# Reshaping a minibinder against a DUF4253 protein

The starting design is a helical minibinder of 82 residues, modelled with its first and third helices lying against a DUF4253 domain-containing protein from Cyanophyceae.

Target sequence: MMKHMDLNQAFNQIRTLGTNGINCDVTTENIIERLSTWSKNFEFDVLEIDYATVKLAFKTMPKELRKFCEEVYEFCPDTIDQGYGCLMDLIEIAEAHGQQIPPENLELMEGLDPDSDDFGLEVMQRDLLRTKTLTLWWD

Starting binder: MSFSLDHLAAFIRAMLSSKGVERVRNLDKDEESVEAFEALLDAYEKIKERLLKRAARKGVSEDDVEEAMEAAREAVEEARRR

Predicted structure:
């Protein structure tokens, strides 16, 4: 059974928990306003809400996906700076320790320059298209 | 794999935090976590330049990153003495 919340349920839970990204100057109200604005442009459900985390499931994709990824980065820098932008580092660490890397992770970075300023945004774009999910967190 | 990429990502997040030393000392010291720290320590010189570029974008100095790396080294040494 899929765990999905409509926006009214999600906003109530975000308010109840006080979900925020205060370490990045993102307030609870900022999160609610951002999700409300996004809901005018594409359809999604909220799968998870925690004290500094929100996970979305896309029903439709943003029409200009790269621009959306740039908005995500601006709103939630950790998605790139601690997440998708670190994929090559994660793989290099795992390989140095003799671990096999799941093929889907290798596919996300295939053909990309890990030193490019666009690396994390491209990995994000690829993963959003594949998984139809986005996790926001502020650390 | 004895640790997931999610576990390793959590340790990279700690390295990129202005409170990295505190974060590292407060992480669980189970075997999977210790192995992830060991993997990070082994690879650090290979990834250092990229890691420090990302740290700088978050306002985290090289000294702060190095202190967190030393805290990770201490955590591994403590865990292996048990």
């Amino acid at each position: 059974m899929m765990k999905h919340m409509d926006l009214n349920q999600a906003f109530n839970q975000i308010r109840t928990l006080g979900t925020n990204g205060i370490n990045c100057d993102v307030t609870t109200e900022n999160i609610i306003e951002r999700l409300s604005t996004w809901s005018k442009n594409f359809e999604f459900d909220v799968l998870e809400i925690d004290y500094a985390t929100v996970k979305l499931a896309f029903k439709t994709m943003p029409k200009e996906l790269r621009k959306f990824c740039e908005e995500v980065y601006e709103f939630c820098p950790d998605t790139i700076d601690q997440g998708y932008g670190c994929l090559m580092d994660l793989i290099e660490i795992a390989e140095a320790h003799g671990q096999q890397i799941p093929p889907e992770n290798l596919e996300l970075m295939e053909g990309l320059d890990p030193d490019s300023d666009d690396f994390g945004l491209e990995v994000m774009q690829r993963d959003l298209l594949r998984t139809k999910t986005l996790t926001l967190w502020w650390d | 794999m004895s640790f997931s990429l999610d576990h390793l990502a959590a340790f990279i997040r700690a390295m990129l935090s202005s409170k990295g030393v505190e974060r590292v000392r407060n992480l669980d010291k189970d075997e999977e976590s210790v192995e992830a720290f060991e993997a990070l320590l082994d690879a650090y010189e290979k990834i250092k330049e990229r890691l420090l570029k990302r740290a700088a974008r978050k306002g985290v100095s090289e000294d702060d990153v190095e202190e967190a790396m030393e805290a990770a080294r201490e955590a591994v040494e403590e865990a292996r003495r048990r």

Binder helix 1 brings Leu5, Leu8, Ala9 and Ile12 to the target's Leu90. Helix 3 passes over the target's His97 and Ile93, then offers Arg50, Arg54, Arg57 and Lys58 to an acidic stretch.

Every structure and binding effect here is computed, not measured. Each variant mutates the best binder so far, the incumbent, and is compared with it.

## 1. Position 23

Does glutamate in place of Arg23 make a tighter or a looser binder? Neither; predicted affinity is about the same. The salt bridge to the target's Asp139 disappears, while binder Asp42 settles against the target's His97. That bridge seems dispensable, but the starting design stays.

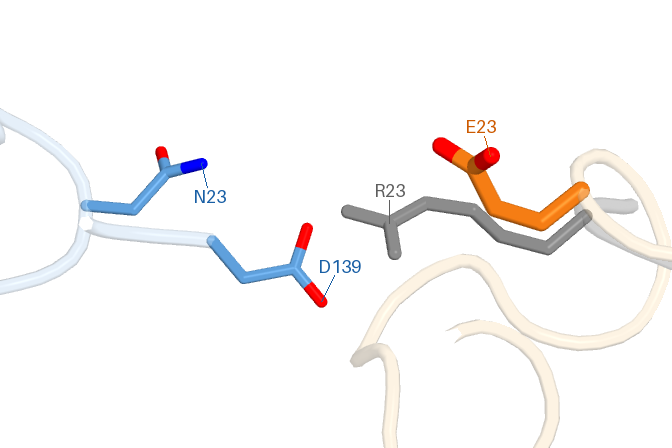
Glutamate (orange) in place of Arg23 (gray), with the target's Asn23 and Asp139 in blue. Throughout, dashed lines are the polar contacts of just the one model drawn; the text follows the consensus of the predictions, so the two can differ.

## 2. Positions 39, 47 and 58

What's the likely effect of arginine in place of Ala39, threonine in place of Ile47 and alanine in place of Lys58? Likely a large loss in binding. The original residues meet the target's His97, Ile93 and Asp78, respectively. The variant cannot be placed reliably, and the blame cannot be divided among its mutations.

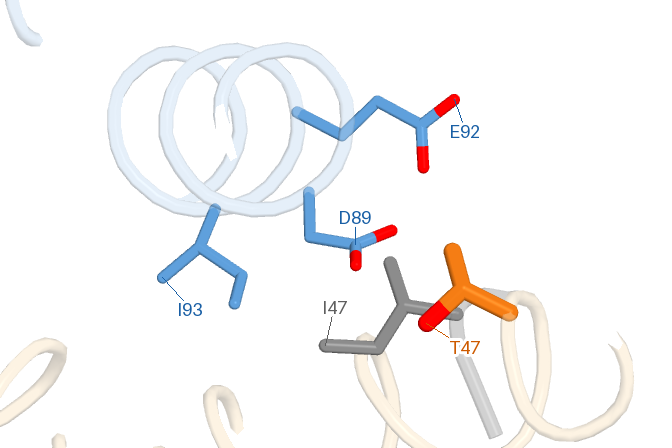
Threonine in place of Ile47, with the target's Asp89, Glu92 and Ile93.

## 3. Positions 46, 50 and 58

True or false: leucine in place of Lys46, with glutamate in place of both Arg50 and Lys58, would favor binding? False; predicted binding falls sharply. Lys46 has no stable partner, but Arg50 pairs with the target's Asp89 and Glu92, and Lys58 with its Asp78. Reversing those charges probably creates repulsion, though no dependable structure emerges to show it.

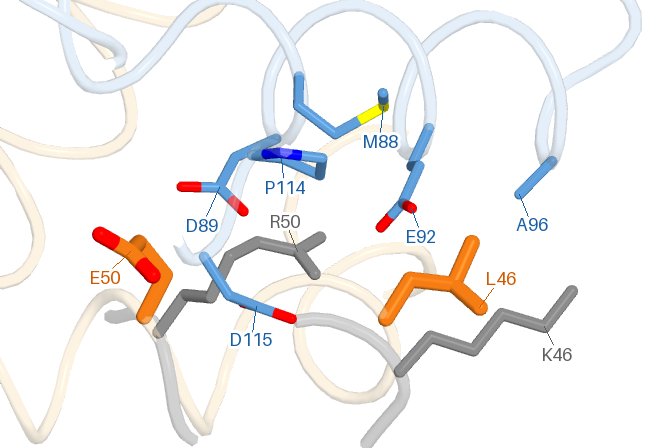
Glutamate in place of Arg50 and leucine in place of Lys46, overlaid on the incumbent's pose beside the target's Asp89 and Glu92.

## 4. Position 47

Is glutamate in place of Ile47 enhancing, neutral or detrimental? Strongly detrimental, in the prediction. Ile47 rests against the target's Ile93, and the variant finds no convincing fit. A carboxylate must shed water to enter such a hydrophobic contact, which may explain the cost.

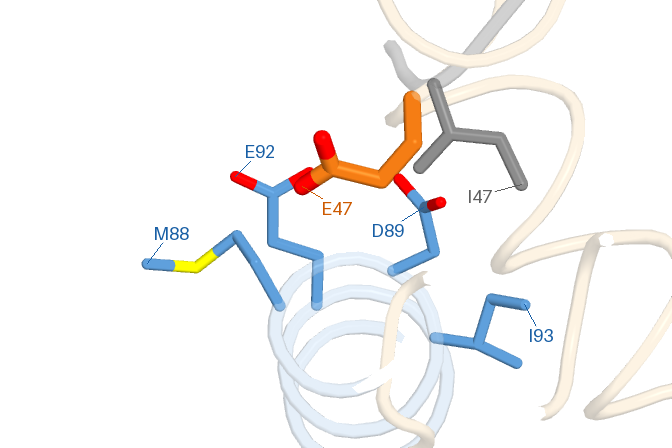
Glutamate in place of Ile47, overlaid on the incumbent's pose beside the target's Asp89, Glu92 and Ile93.

## 5. Positions 23, 39 and 42

Do asparagine in place of Arg23, isoleucine in place of Ala39 and serine in place of Asp42 leave binding unchanged? No, predicted binding goes down. In the incumbent, Arg23 pairs with the target's Asp139, while Ala39 touches its His97 and Asp42 grazes that ring. Isoleucine may crowd the histidine, but the variant's placement is uncertain and no mutation is isolated.

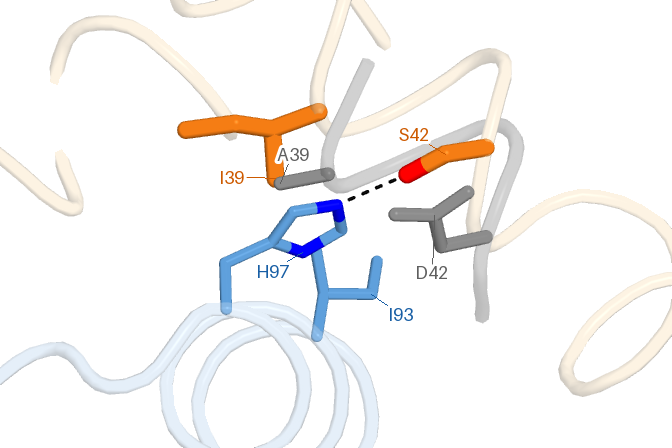
Isoleucine in place of Ala39 and serine in place of Asp42, with the target's Ile93 and His97.

## 6. Position 5

Does tryptophan in place of Leu5 make a tighter or a looser binder? Tighter, by prediction, and it becomes the incumbent. Leucine touches the target's Leu90 and Asn105; tryptophan spreads across its Leu87, Leu90, Ile91, Ile101 and Pro102. The broad ring plausibly buries more hydrophobic surface. Binder Ile12 also gains contact with target Ile93, and binder Lys46 with target Glu92.

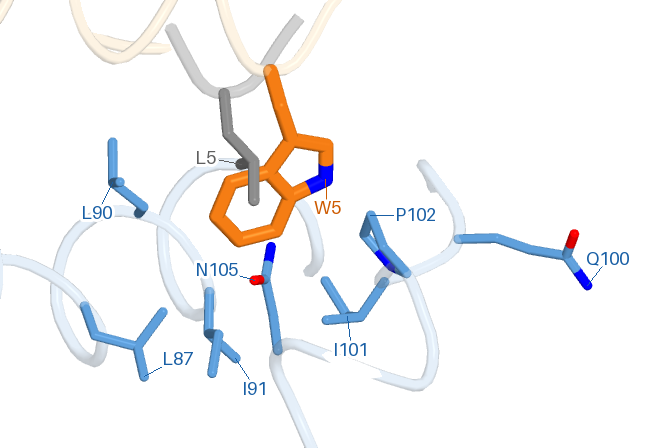
Tryptophan in place of Leu5, with the target's Leu87, Leu90, Ile91 and Ile101.

## 7. Positions 5, 50 and 70

What's the likely effect of glutamate in place of Trp5, glutamine in place of Arg50 and threonine in place of Glu70? Likely a steep loss. No trustworthy complex emerges, but the mutations remove the hydrophobic ring and the charge that pairs with the target's Asp89, Glu92 and Asp115. Either could matter; Glu70 has no lasting contact to lose.

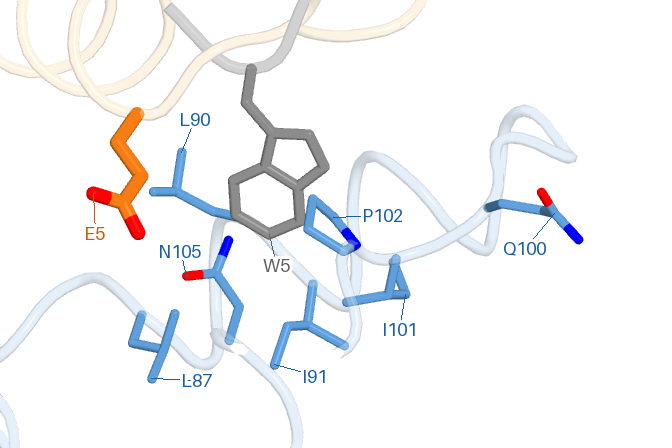
Glutamate in place of Trp5, overlaid on the incumbent's pose beside the target's Leu90, Ile91 and Ile101.

## 8. Position 43

True or false: glutamate in place of Ala43 would favor binding? True, as modelled, and the mutation is carried forward alongside Trp5. Alanine reaches only the target's Ile93. Glutamate keeps that contact, extends to its Ala96 and His97, and hydrogen-bonds to the histidine. Having a polar partner probably makes the charge worthwhile.

Elsewhere, binder Arg13 gains a backbone hydrogen bond with target Gln82, while binder Ile12 and Arg50 let go of target Ile93 and Asp115, respectively.

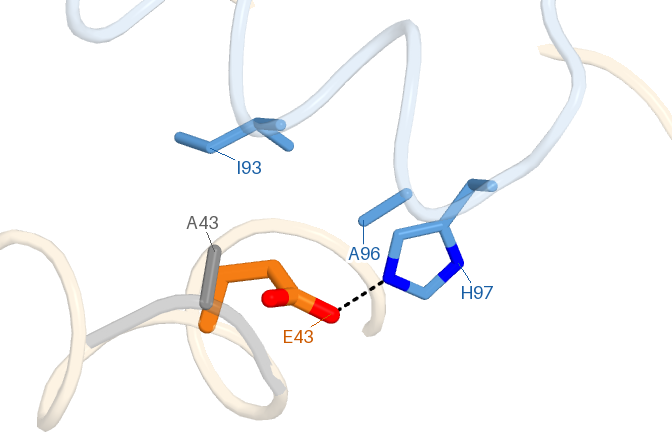
Glutamate in place of Ala43, with the target's Ile93, Ala96 and His97.

## 9. Positions 5, 17 and 23

Are glutamate in place of Trp5, threonine in place of Ser17 and alanine in place of Arg23 together enhancing, neutral or detrimental? Severely detrimental to predicted affinity. Ser17 and Arg23 normally engage the target's Asp139, while Trp5 covers the hydrophobic patch. Both regions may suffer, but the variant's position is too doubtful to tell.

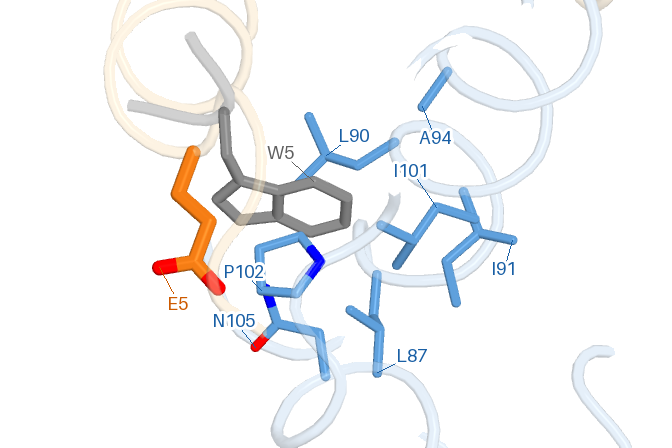
Glutamate in place of Trp5, overlaid on the incumbent's pose beside the target's Leu90, Ala94 and Ile101.

## 10. Positions 13, 16 and 54

Do alanine in place of Arg13, valine in place of Leu16 and tyrosine in place of Arg54 leave binding unchanged? No, computed binding drops heavily. Arg13 and Leu16 lie against the target's Gln82, with Arg13 also reaching its Trp137. Arg54 bonds to the target's Gly85 backbone and Asp89. Shorter side chains and lost charge could each contribute, although the complex remains unresolved.

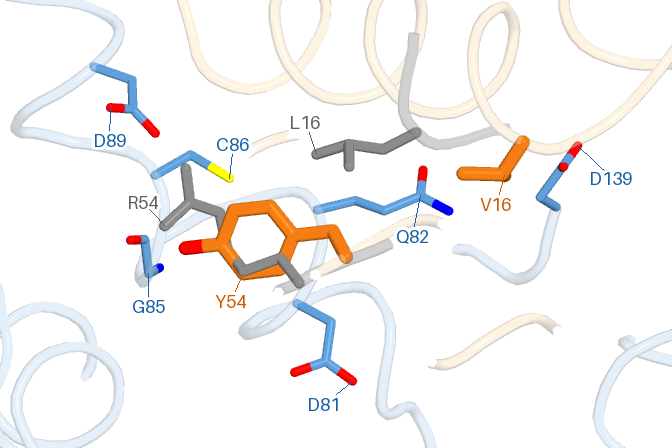
Tyrosine in place of Arg54 and valine in place of Leu16, with the target's Gln82, Gly85 and Asp89.

## 11. Position 5

Does glutamate in place of Trp5, on its own, make a tighter or a looser binder? Looser, the prediction says. Glutamate hydrogen-bonds to the target's Asn105, and binder Met1 picks up target His97, but these apparently cannot repay the lost hydrophobic packing.

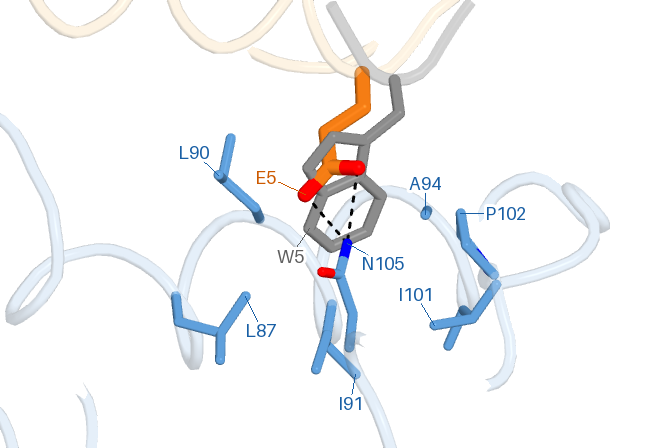
Glutamate in place of Trp5, with the target's Leu90, Ile101 and Asn105.

## 12. Position 39

What's the likely effect of glutamate in place of Ala39? Likely a large loss. Glutamate still touches the target's His97, but binder Asp42 loses that ring, binder Ala9 leaves target Leu90, and binder Met1 loses its backbone hydrogen bond with target Gln99. The larger side chain may nudge the whole binder out of position.

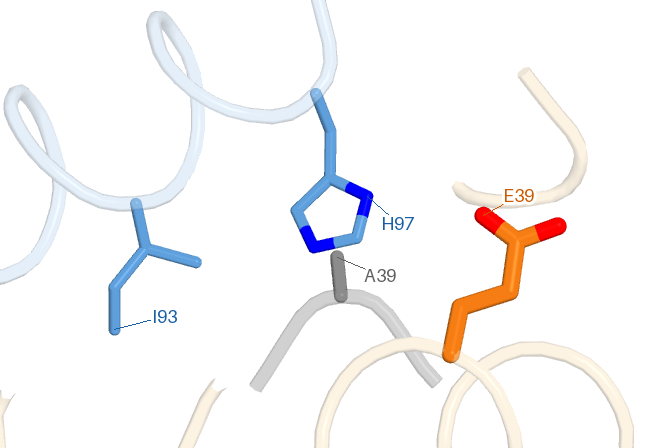
Glutamate in place of Ala39, with the target's Ile93 and His97.

## 13. Position 39

True or false: arginine in place of Ala39 would favor binding? False; it is predicted to disfavor binding greatly. Contact with the target's His97 again survives, and binder Met1 again loses its bond to target Gln99. Since opposite charges both fare badly, size or charge burial seems a likelier problem than the sign of the charge.

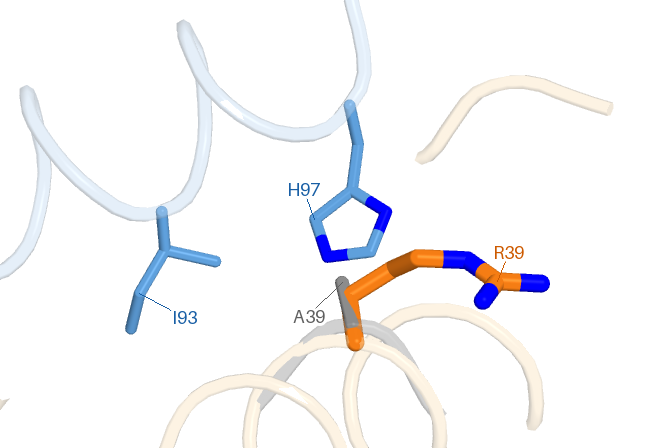
Arginine in place of Ala39, with the target's Ile93 and His97.

## 14. Position 18

Is alanine in place of Ser18 enhancing, neutral or detrimental? Roughly neutral, as computed, so the incumbent stays. This loop serine only brushes the target's Asp139, and alanine makes no persistent contact, suggesting that the hydroxyl adds little.

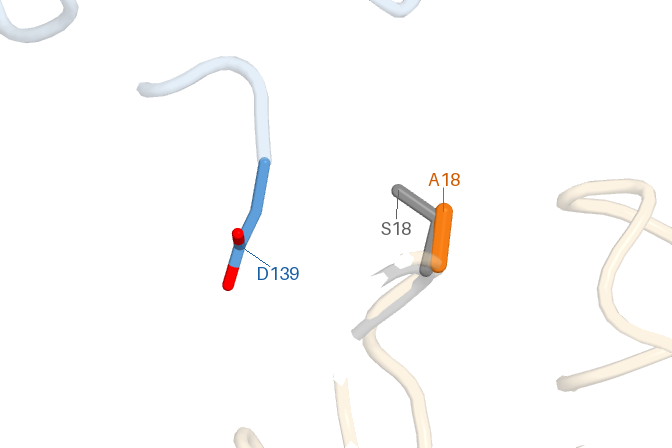
Alanine in place of Ser18, with the target's Asp139.

## 15. Positions 1, 23 and 39

Do tyrosine in place of Met1, phenylalanine in place of Arg23 and valine in place of Ala39 leave binding unchanged? No, predicted binding is far weaker. Tyrosine merely skims the target's His97 and Gln99, without methionine's backbone bond, and phenylalanine gives up the bridge to target Asp139. Valine still meets the histidine. Crowding there would fit the other position 39 variants, but cannot be singled out.

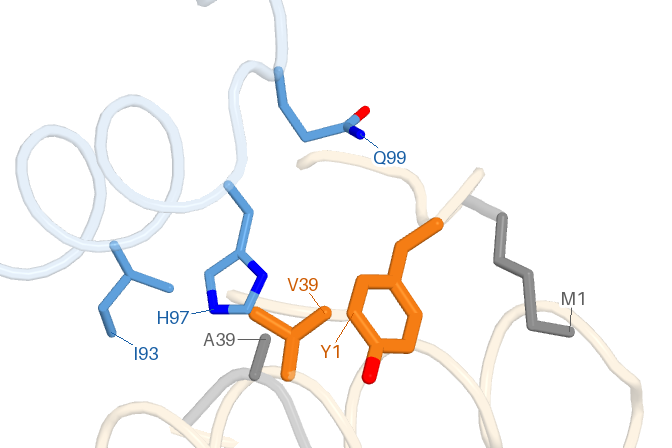
Valine in place of Ala39 and tyrosine in place of Met1, with the target's Ile93, His97 and Gln99.

## 16. Positions 9, 19 and 57

Do leucine in place of Ala9, arginine in place of Lys19 and lysine in place of Arg57 make a tighter or a looser binder? Looser, as modelled. Position 9 keeps touching the target's Leu90, and position 19 remains without a regular partner. Lys57 hardly reaches the target's Tyr73 and Asp81, so the lost salt bridge to that aspartate is a plausible, unproven cause.

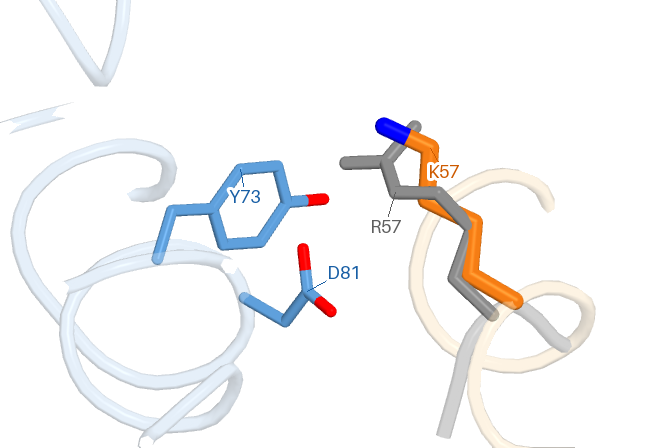
Lysine in place of Arg57, with the target's Tyr73 and Asp81.

## 17. Positions 5, 19 and 68

What's the likely effect of leucine in place of Trp5, arginine in place of Lys19 and valine in place of Ala68? Likely a gain, and all three mutations enter the incumbent. Leucine retains the target's Leu90, Ile91, Ile101 and Asn105 but gives up its Leu87 and Pro102. Binder Leu8 gains target Ala94, binder Arg23 nestles against target Asp139, and binder Arg50 recovers its bridge to target Asp115.

Neither Arg19, in a loop, nor Val68, in helix 4, holds onto the target, and tryptophan outdid leucine when tested alone. The contacts therefore do not reveal which mutation helps.

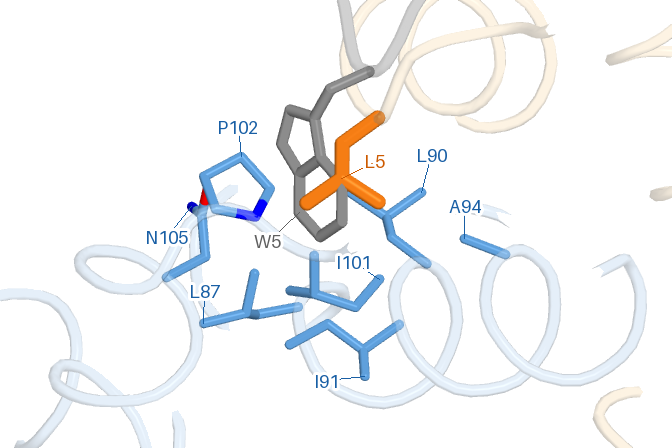
Leucine in place of Trp5, with the target's Leu90, Ile91, Ile101 and Asn105.

## 18. Position 54

True or false: lysine in place of Arg54 would favor binding? False; expected binding is much weaker. Lysine keeps the salt bridge to the target's Asp89 and contact with its Cys86, but loses its Asp81 and Gly85, including the backbone hydrogen bond. Other contacts shift too. Arginine's flat, hydrogen-bonding guanidinium group seems to supply something that charge alone cannot.

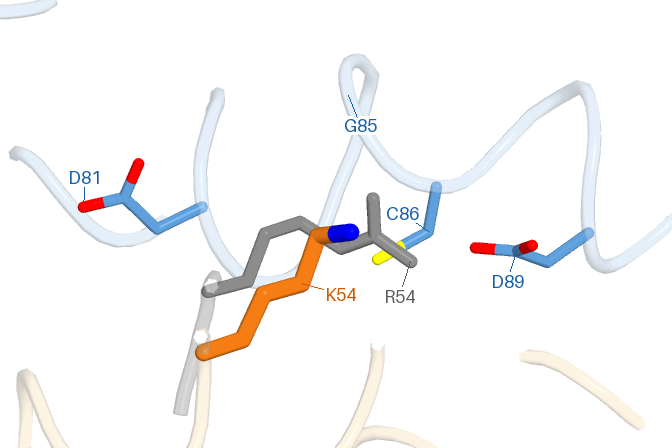
Lysine in place of Arg54, with the target's Asp81, Gly85, Cys86 and Asp89.

## What this target wants

The best design is variant 17, predicted to bind far better than the start, with a confidently modelled interface. It carries arginine in place of Lys19, glutamate in place of Ala43 and valine in place of Ala68; position 5 is leucine again.

Final binder: MSFSLDHLAAFIRAMLSSRGVERVRNLDKDEESVEAFEALLDEYEKIKERLLKRAARKGVSEDDVEEVMEAAREAVEEARRR

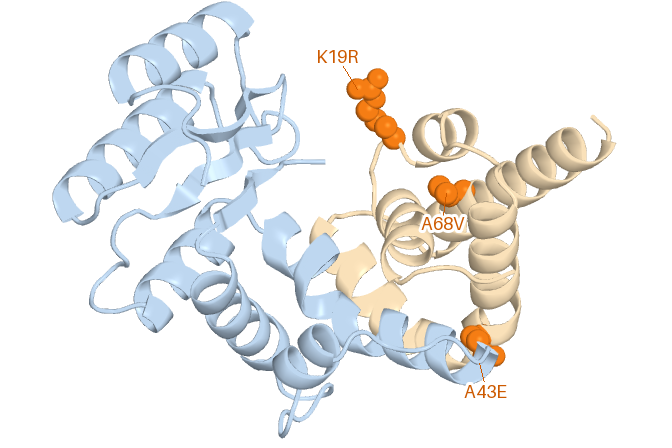
The final complex, with the target pale blue, the binder pale orange and side chains that differ from the start as orange spheres.

On binder helix 1, the predictions favor a hydrophobic face around the target's Leu90, with leucine or tryptophan at position 5. On helix 3, they favor a small alanine at 39 beside the target's His97, glutamate at 43 to hydrogen-bond with that ring, and isoleucine at 47 against the target's Ile93.

They also favor positive residues at binder positions 50, 54, 57 and 58, facing the target's acids. The case for arginine at 54 is direct, while the others rest on combined mutations, as does the case for keeping Arg13 and Leu16. Binder positions 18 and 23 look more forgiving. The predictions argue against glutamate at 5 or 47, larger side chains at 39, and treating lysine as a substitute for Arg54.